Scientist: Here are the starting minibinder and its target, a DUF4286 domain-containing protein from Cysteiniphilum.

Target: MIKYEVTLYVSKEIDTVFFQWLEQHAAEMLKYNGFVSAKLYQQLECEGNSKVFVACYELETLEHLDDYLKNHAQAMREDGVRKFGDKFSATRRVLALERALIAHTSVI

Binder: MREELRRRAAEVLRRIREIIRNVPLSPEQREELARLARELIALAAELGIEEIPADVYIPGLAALLGPDYQNPESGVDENGYLYFRRRN

How does the binder sit?

Colleague: All structures and outcomes here are computed, not measured. The binder's first strand pairs with a target strand, with Tyr57 against target Val81, Phe88, Ser89 and Ala90. Binder Ile20 and Arg21, in the first helix, and Val23, in the following loop, cover the area around target Tyr9 and Ser89. Binder Asp55 and Tyr81 meet target Arg77 and Arg92.

Scientist: What does R21Y do to this baseline?

Colleague: Predicted affinity decreases. Tyrosine keeps arginine's contact with target Tyr9 and backbone hydrogen bond to Ser50, and reaches Val52. It loses the salt bridge to target Glu47, which may explain the drop.

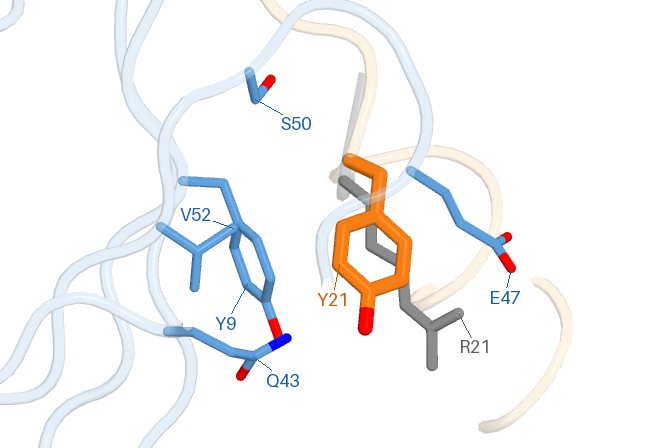
R21Y near target Tyr9, Glu47 and Val52, with the old side chain gray, the new one orange and target residues blue. Dashes in these pictures mark polar contacts in a single prediction; the description keeps to bonds found in a majority of the models.

Scientist: And E51I, in a binder loop?

Colleague: It is predicted to diminish binding. Neither residue makes steady contact with the target, so the interface offers no explanation.

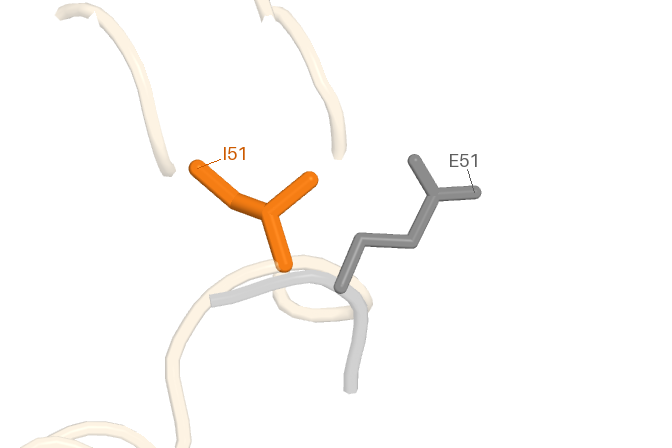
E51I, with no target residue close enough to draw.

Scientist: What about the loop changes P59N and R87K together?

Colleague: Predicted affinity falls. Pro59 rests on target Asp86 and Ser89, whereas asparagine meets Val81 and Phe88 in a shifted pose. Lys87 grazes target Gln74, where arginine had no steady partner. Binder Arg30 gains a salt bridge to target Asp86, but those to target Glu47 and Arg77 disappear. Neither change can be singled out.

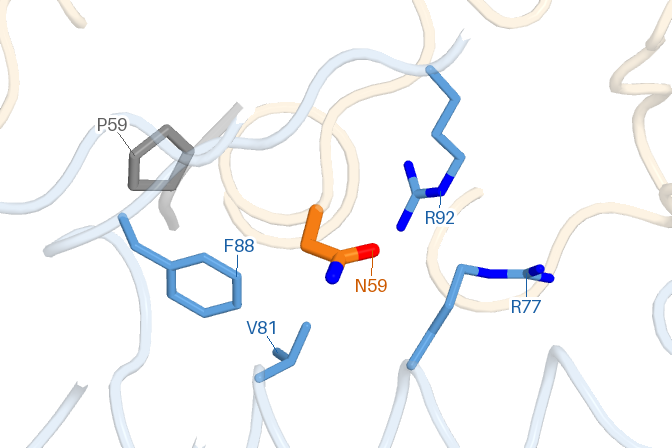
P59N near target Val81 and Phe88, with the old binder laid onto the new pose.

Scientist: Suppose we combine Y57L and P59Y?

Colleague: Predicted affinity decreases sharply, and the binder has no reliable placement. The variant replaces both the proline and the tyrosine that hydrogen-bonds to the backbone of target Gly85, so either could be responsible.

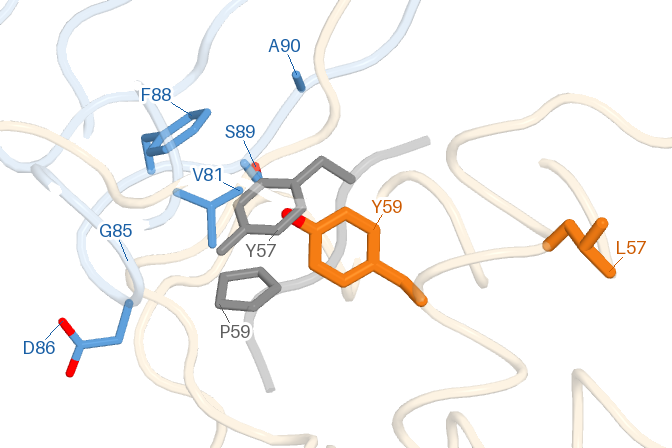
Y57L and P59Y on the earlier pose, near target Gly85, Asp86 and Phe88.

Scientist: How about V23I with V56T?

Colleague: Predicted affinity is essentially unchanged. Like valine, Ile23 lies against target Tyr9, Lys87 and Phe88, trading Val10 for Ser11 and Ser89. In the strand, Val56 leans on target Thr91, while threonine only brushes it and Ala90. These similar shapes seem tolerated together, but the baseline stays.

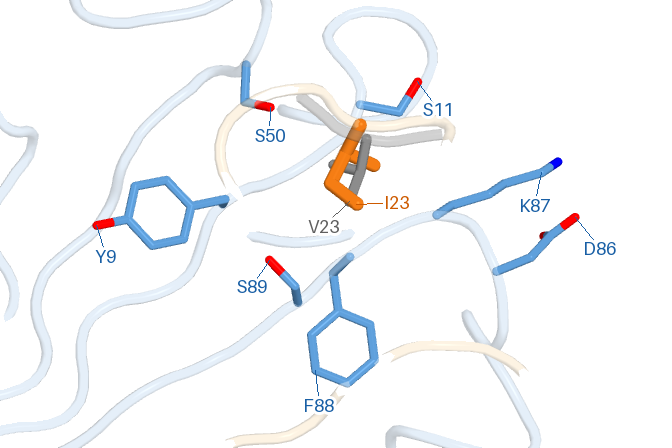
V23I near target Tyr9, Lys87 and Phe88.

Scientist: And P59T alone?

Colleague: It is predicted to diminish binding greatly, leaving the pose uncertain. Proline's ring restricts the backbone, so it may hold this loop in shape against target Asp86 and Ser89.

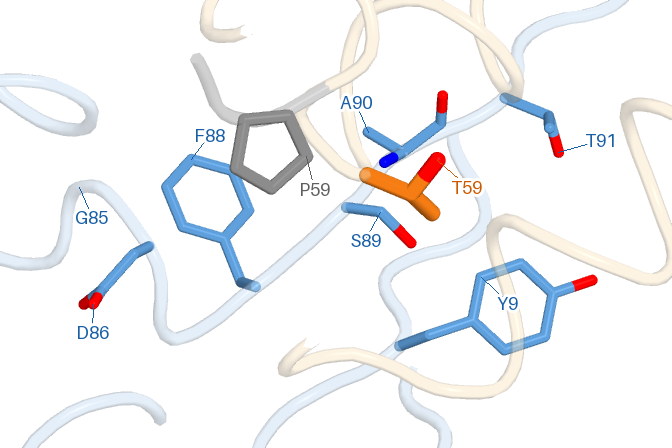
P59T on the earlier pose, near target Asp86 and Ser89.

Scientist: What happens with Y57F?

Colleague: There is a large decrease in predicted affinity, with no dependable pose. Phenylalanine keeps the ring but lacks the hydroxyl, suggesting that the hydrogen bond to target Gly85 helps anchor the binder.

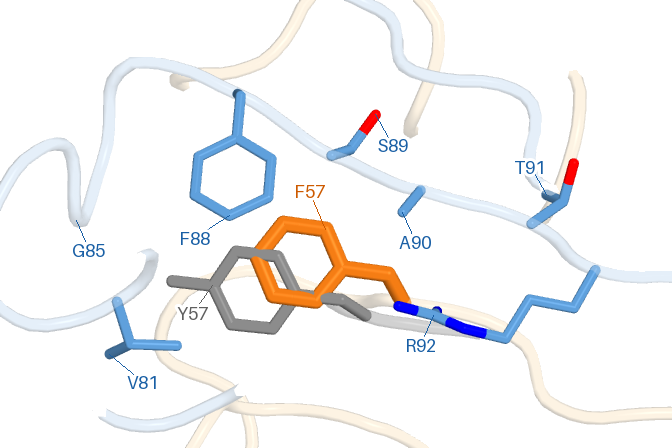
Y57F on the earlier pose, near target Val81, Gly85 and Phe88.

Scientist: Then R17Q with Y57G?

Colleague: Predicted affinity drops steeply, and the placement is again unresolved. Arg17, in the first helix, only skims target Thr91, whereas glycine removes the whole side chain at 57. That is the likelier cause, though this variant cannot separate them.

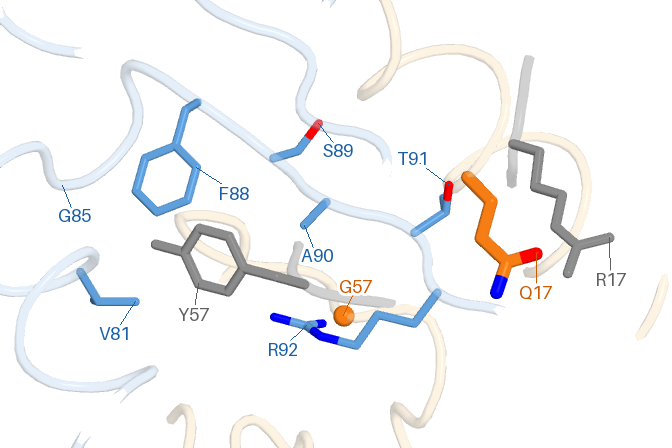
Y57G and R17Q, with target Phe88, Ala90 and Thr91.

Scientist: What does V23T give?

Colleague: A decrease in predicted affinity. Threonine gains a hydrogen bond to target Ser89, but loses valine's contact with Val10 and backbone bond to Ser50. A polar group may suit the surface around target Tyr9 and Phe88 less well.

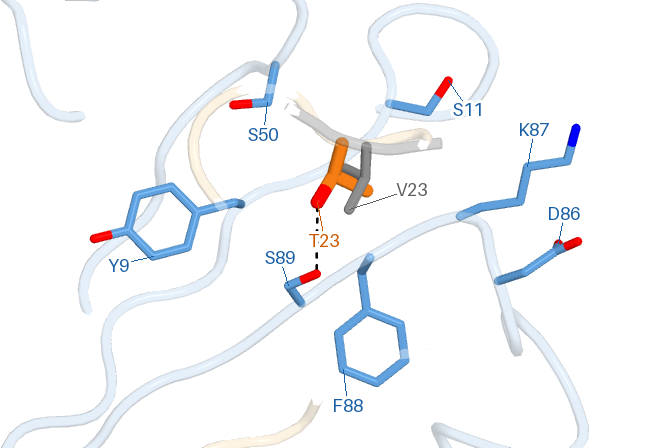
V23T near target Tyr9, Phe88 and Ser89.

Scientist: And R21M alongside V23T?

Colleague: The pair is predicted to diminish binding. Met21 adds backbone bonding to target Asn49 but cannot form the Glu47 salt bridge. Thr23 leaves target Tyr9 and Val10 and bonds to Ser89, while binder Ile20 loses its own bond there. Methionine's share of the loss is unclear.

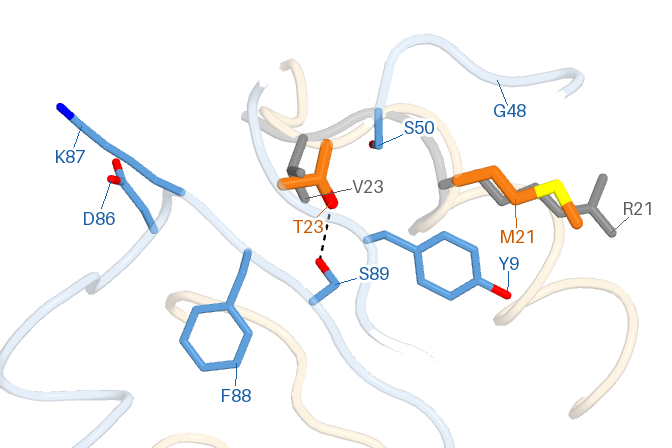
V23T and R21M near target Tyr9, Ser50 and Ser89.

Scientist: How does Y57M fare?

Colleague: Predicted affinity decreases greatly, with no trustworthy pose. Methionine is hydrophobic, but offers neither a flat ring for target Val81 and Phe88 nor a hydroxyl for Gly85. Hydrophobic bulk alone appears insufficient.

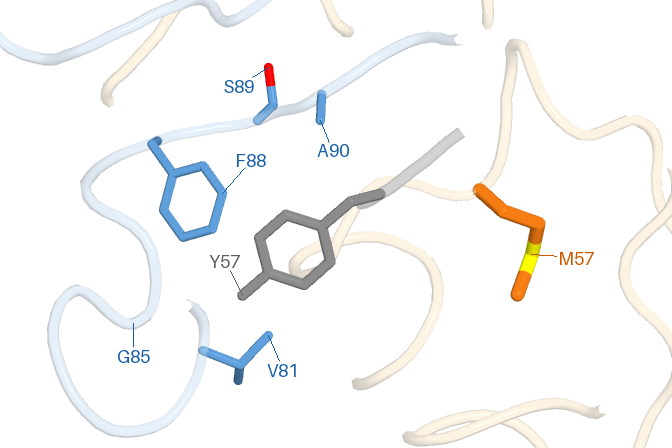
Y57M near target Val81, Gly85 and Phe88.

Scientist: What about P24K?

Colleague: That is predicted to diminish binding. This loop proline lightly touches target Ser11 and Asp86, while lysine finds no lasting partner. Neighboring Val23 reaches target Ser11 but loses its backbone bond to Ser50, so proline may help position the loop.

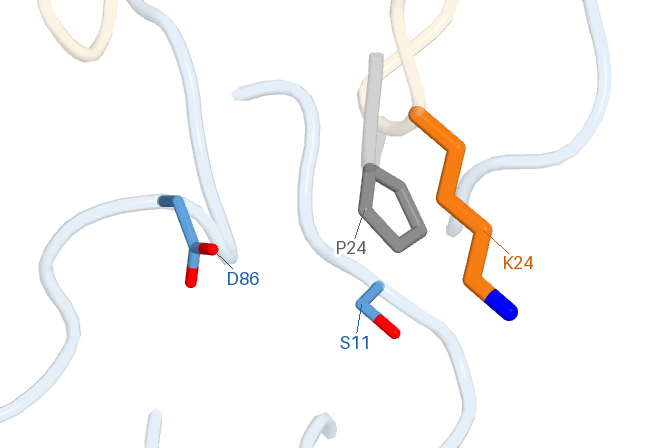
P24K near target Ser11 and Asp86.

Scientist: And R17E?

Colleague: Predicted affinity increases, making this the baseline. Glutamate settles against target Thr91, which arginine only skimmed. The shorter, acidic side chain may fit better beside that polar residue, though the contact difference is modest.

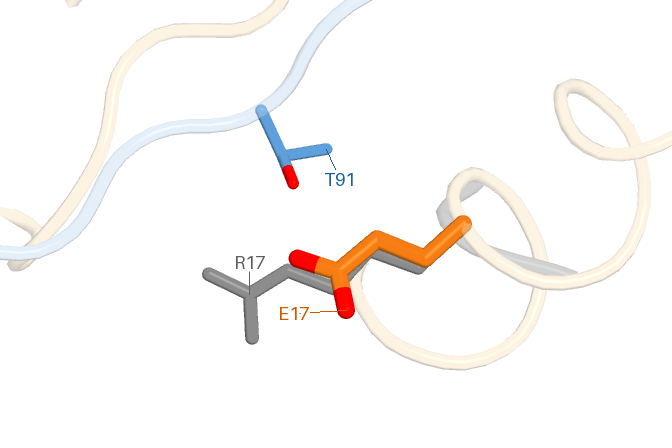
R17E beside target Thr91.

Scientist: What does V23Y do on that baseline?

Colleague: It is predicted to diminish binding severely, and no pose is convincing. The ring is probably too large for valine's place among target Tyr9, Val10, Lys87 and Phe88.

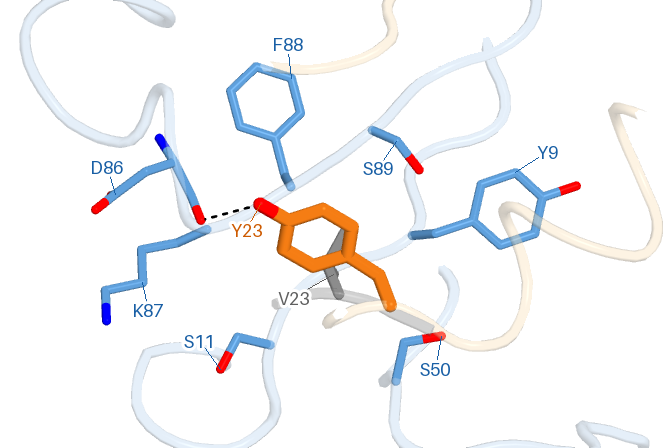
V23Y near target Tyr9, Lys87 and Phe88.

Scientist: How about R21T with Y57H?

Colleague: Predicted affinity decreases sharply. Thr21 keeps arginine's contacts with target Tyr9 and Ser50; the Glu47 salt bridge is already absent in this baseline, so it is evidently not essential. His57 retains the strand pairing but loses target Val81 and Gly85, while binder Arg85 picks up target Leu69. Histidine's shorter reach is the likelier problem, though it is not tested alone.

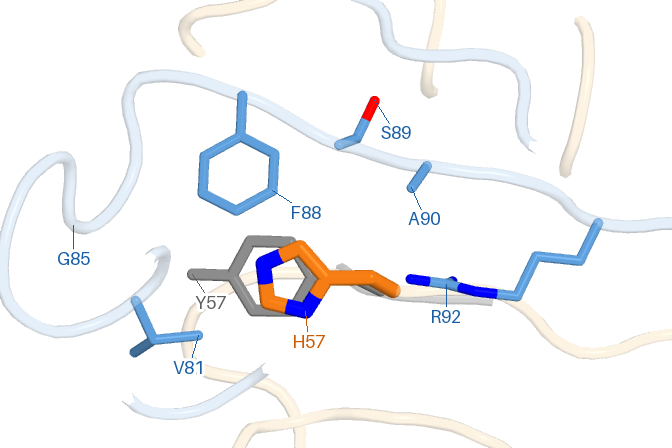
Y57H near target Val81, Gly85 and Ala90.

Scientist: And P53D with N79L, both in loops?

Colleague: Together they are predicted to boost binding, and both are carried forward. Asp53 forms a salt bridge with target Arg92, where proline had no steady contact. Asn79 lay against target Glu78, and leucine also covers Arg77, plausibly along its hydrocarbon stem. Binder Asp55 and Tyr81 lose hydrogen bonds to target Arg92, and Glu17 now hydrogen-bonds to target Thr91 instead of packing on it. The credit cannot be divided between the changes.

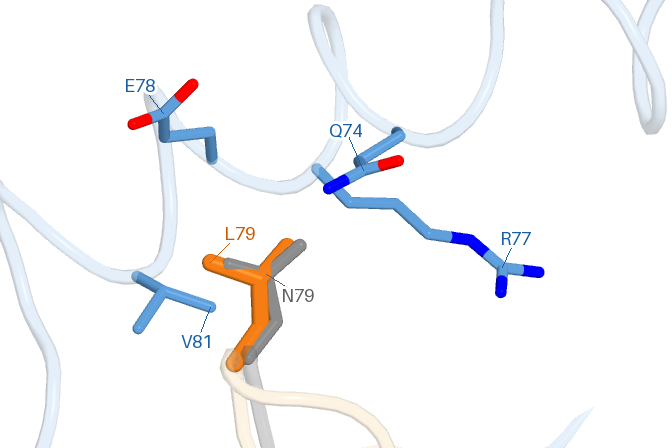
N79L near target Arg77 and Glu78.

Scientist: Which design comes out best overall?

Colleague: The one carrying R17E, P53D and N79L. Its predicted affinity is far above the start's, and its interface is modelled with confidence.

Final sequence: MREELRRRAAEVLRRIEEIIRNVPLSPEQREELARLARELIALAAELGIEEIDADVYIPGLAALLGPDYQNPESGVDELGYLYFRRRN

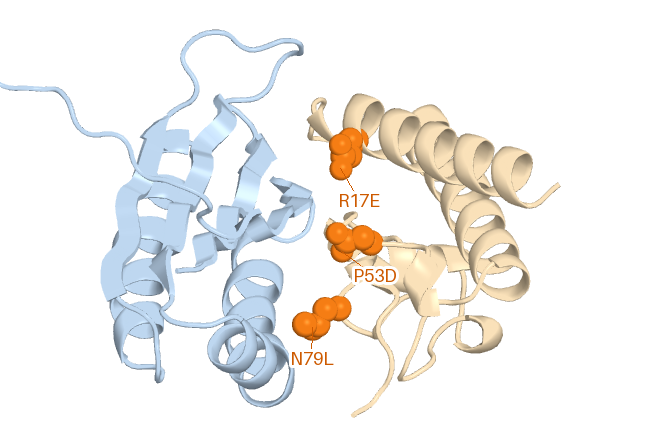
The final complex, with the target pale blue, the binder pale orange and side chains that differ from the start as orange spheres.

Scientist: So what does this target want from a binder?

Colleague: The predictions favor tyrosine at binder position 57, with its backbone paired to target Ala90, its ring on Val81 and Phe88, and its hydroxyl reaching Gly85. Position 23 suits a compact, branched hydrophobic residue, and position 21 does best as arginine, near target Tyr9 and Glu47. Prolines at 24 and 59 seem to support the loops.

They also favor glutamate at 17 beside target Thr91, and aspartates at 53 and 55 facing target Arg92 and Arg77, with leucine at 79, although Asp53 and Leu79 are supported only as a pair. They argue against replacing Tyr57 or either of those prolines, putting a polar or bulky residue at 23, or assuming that a position away from the interface, such as 51, is free to change.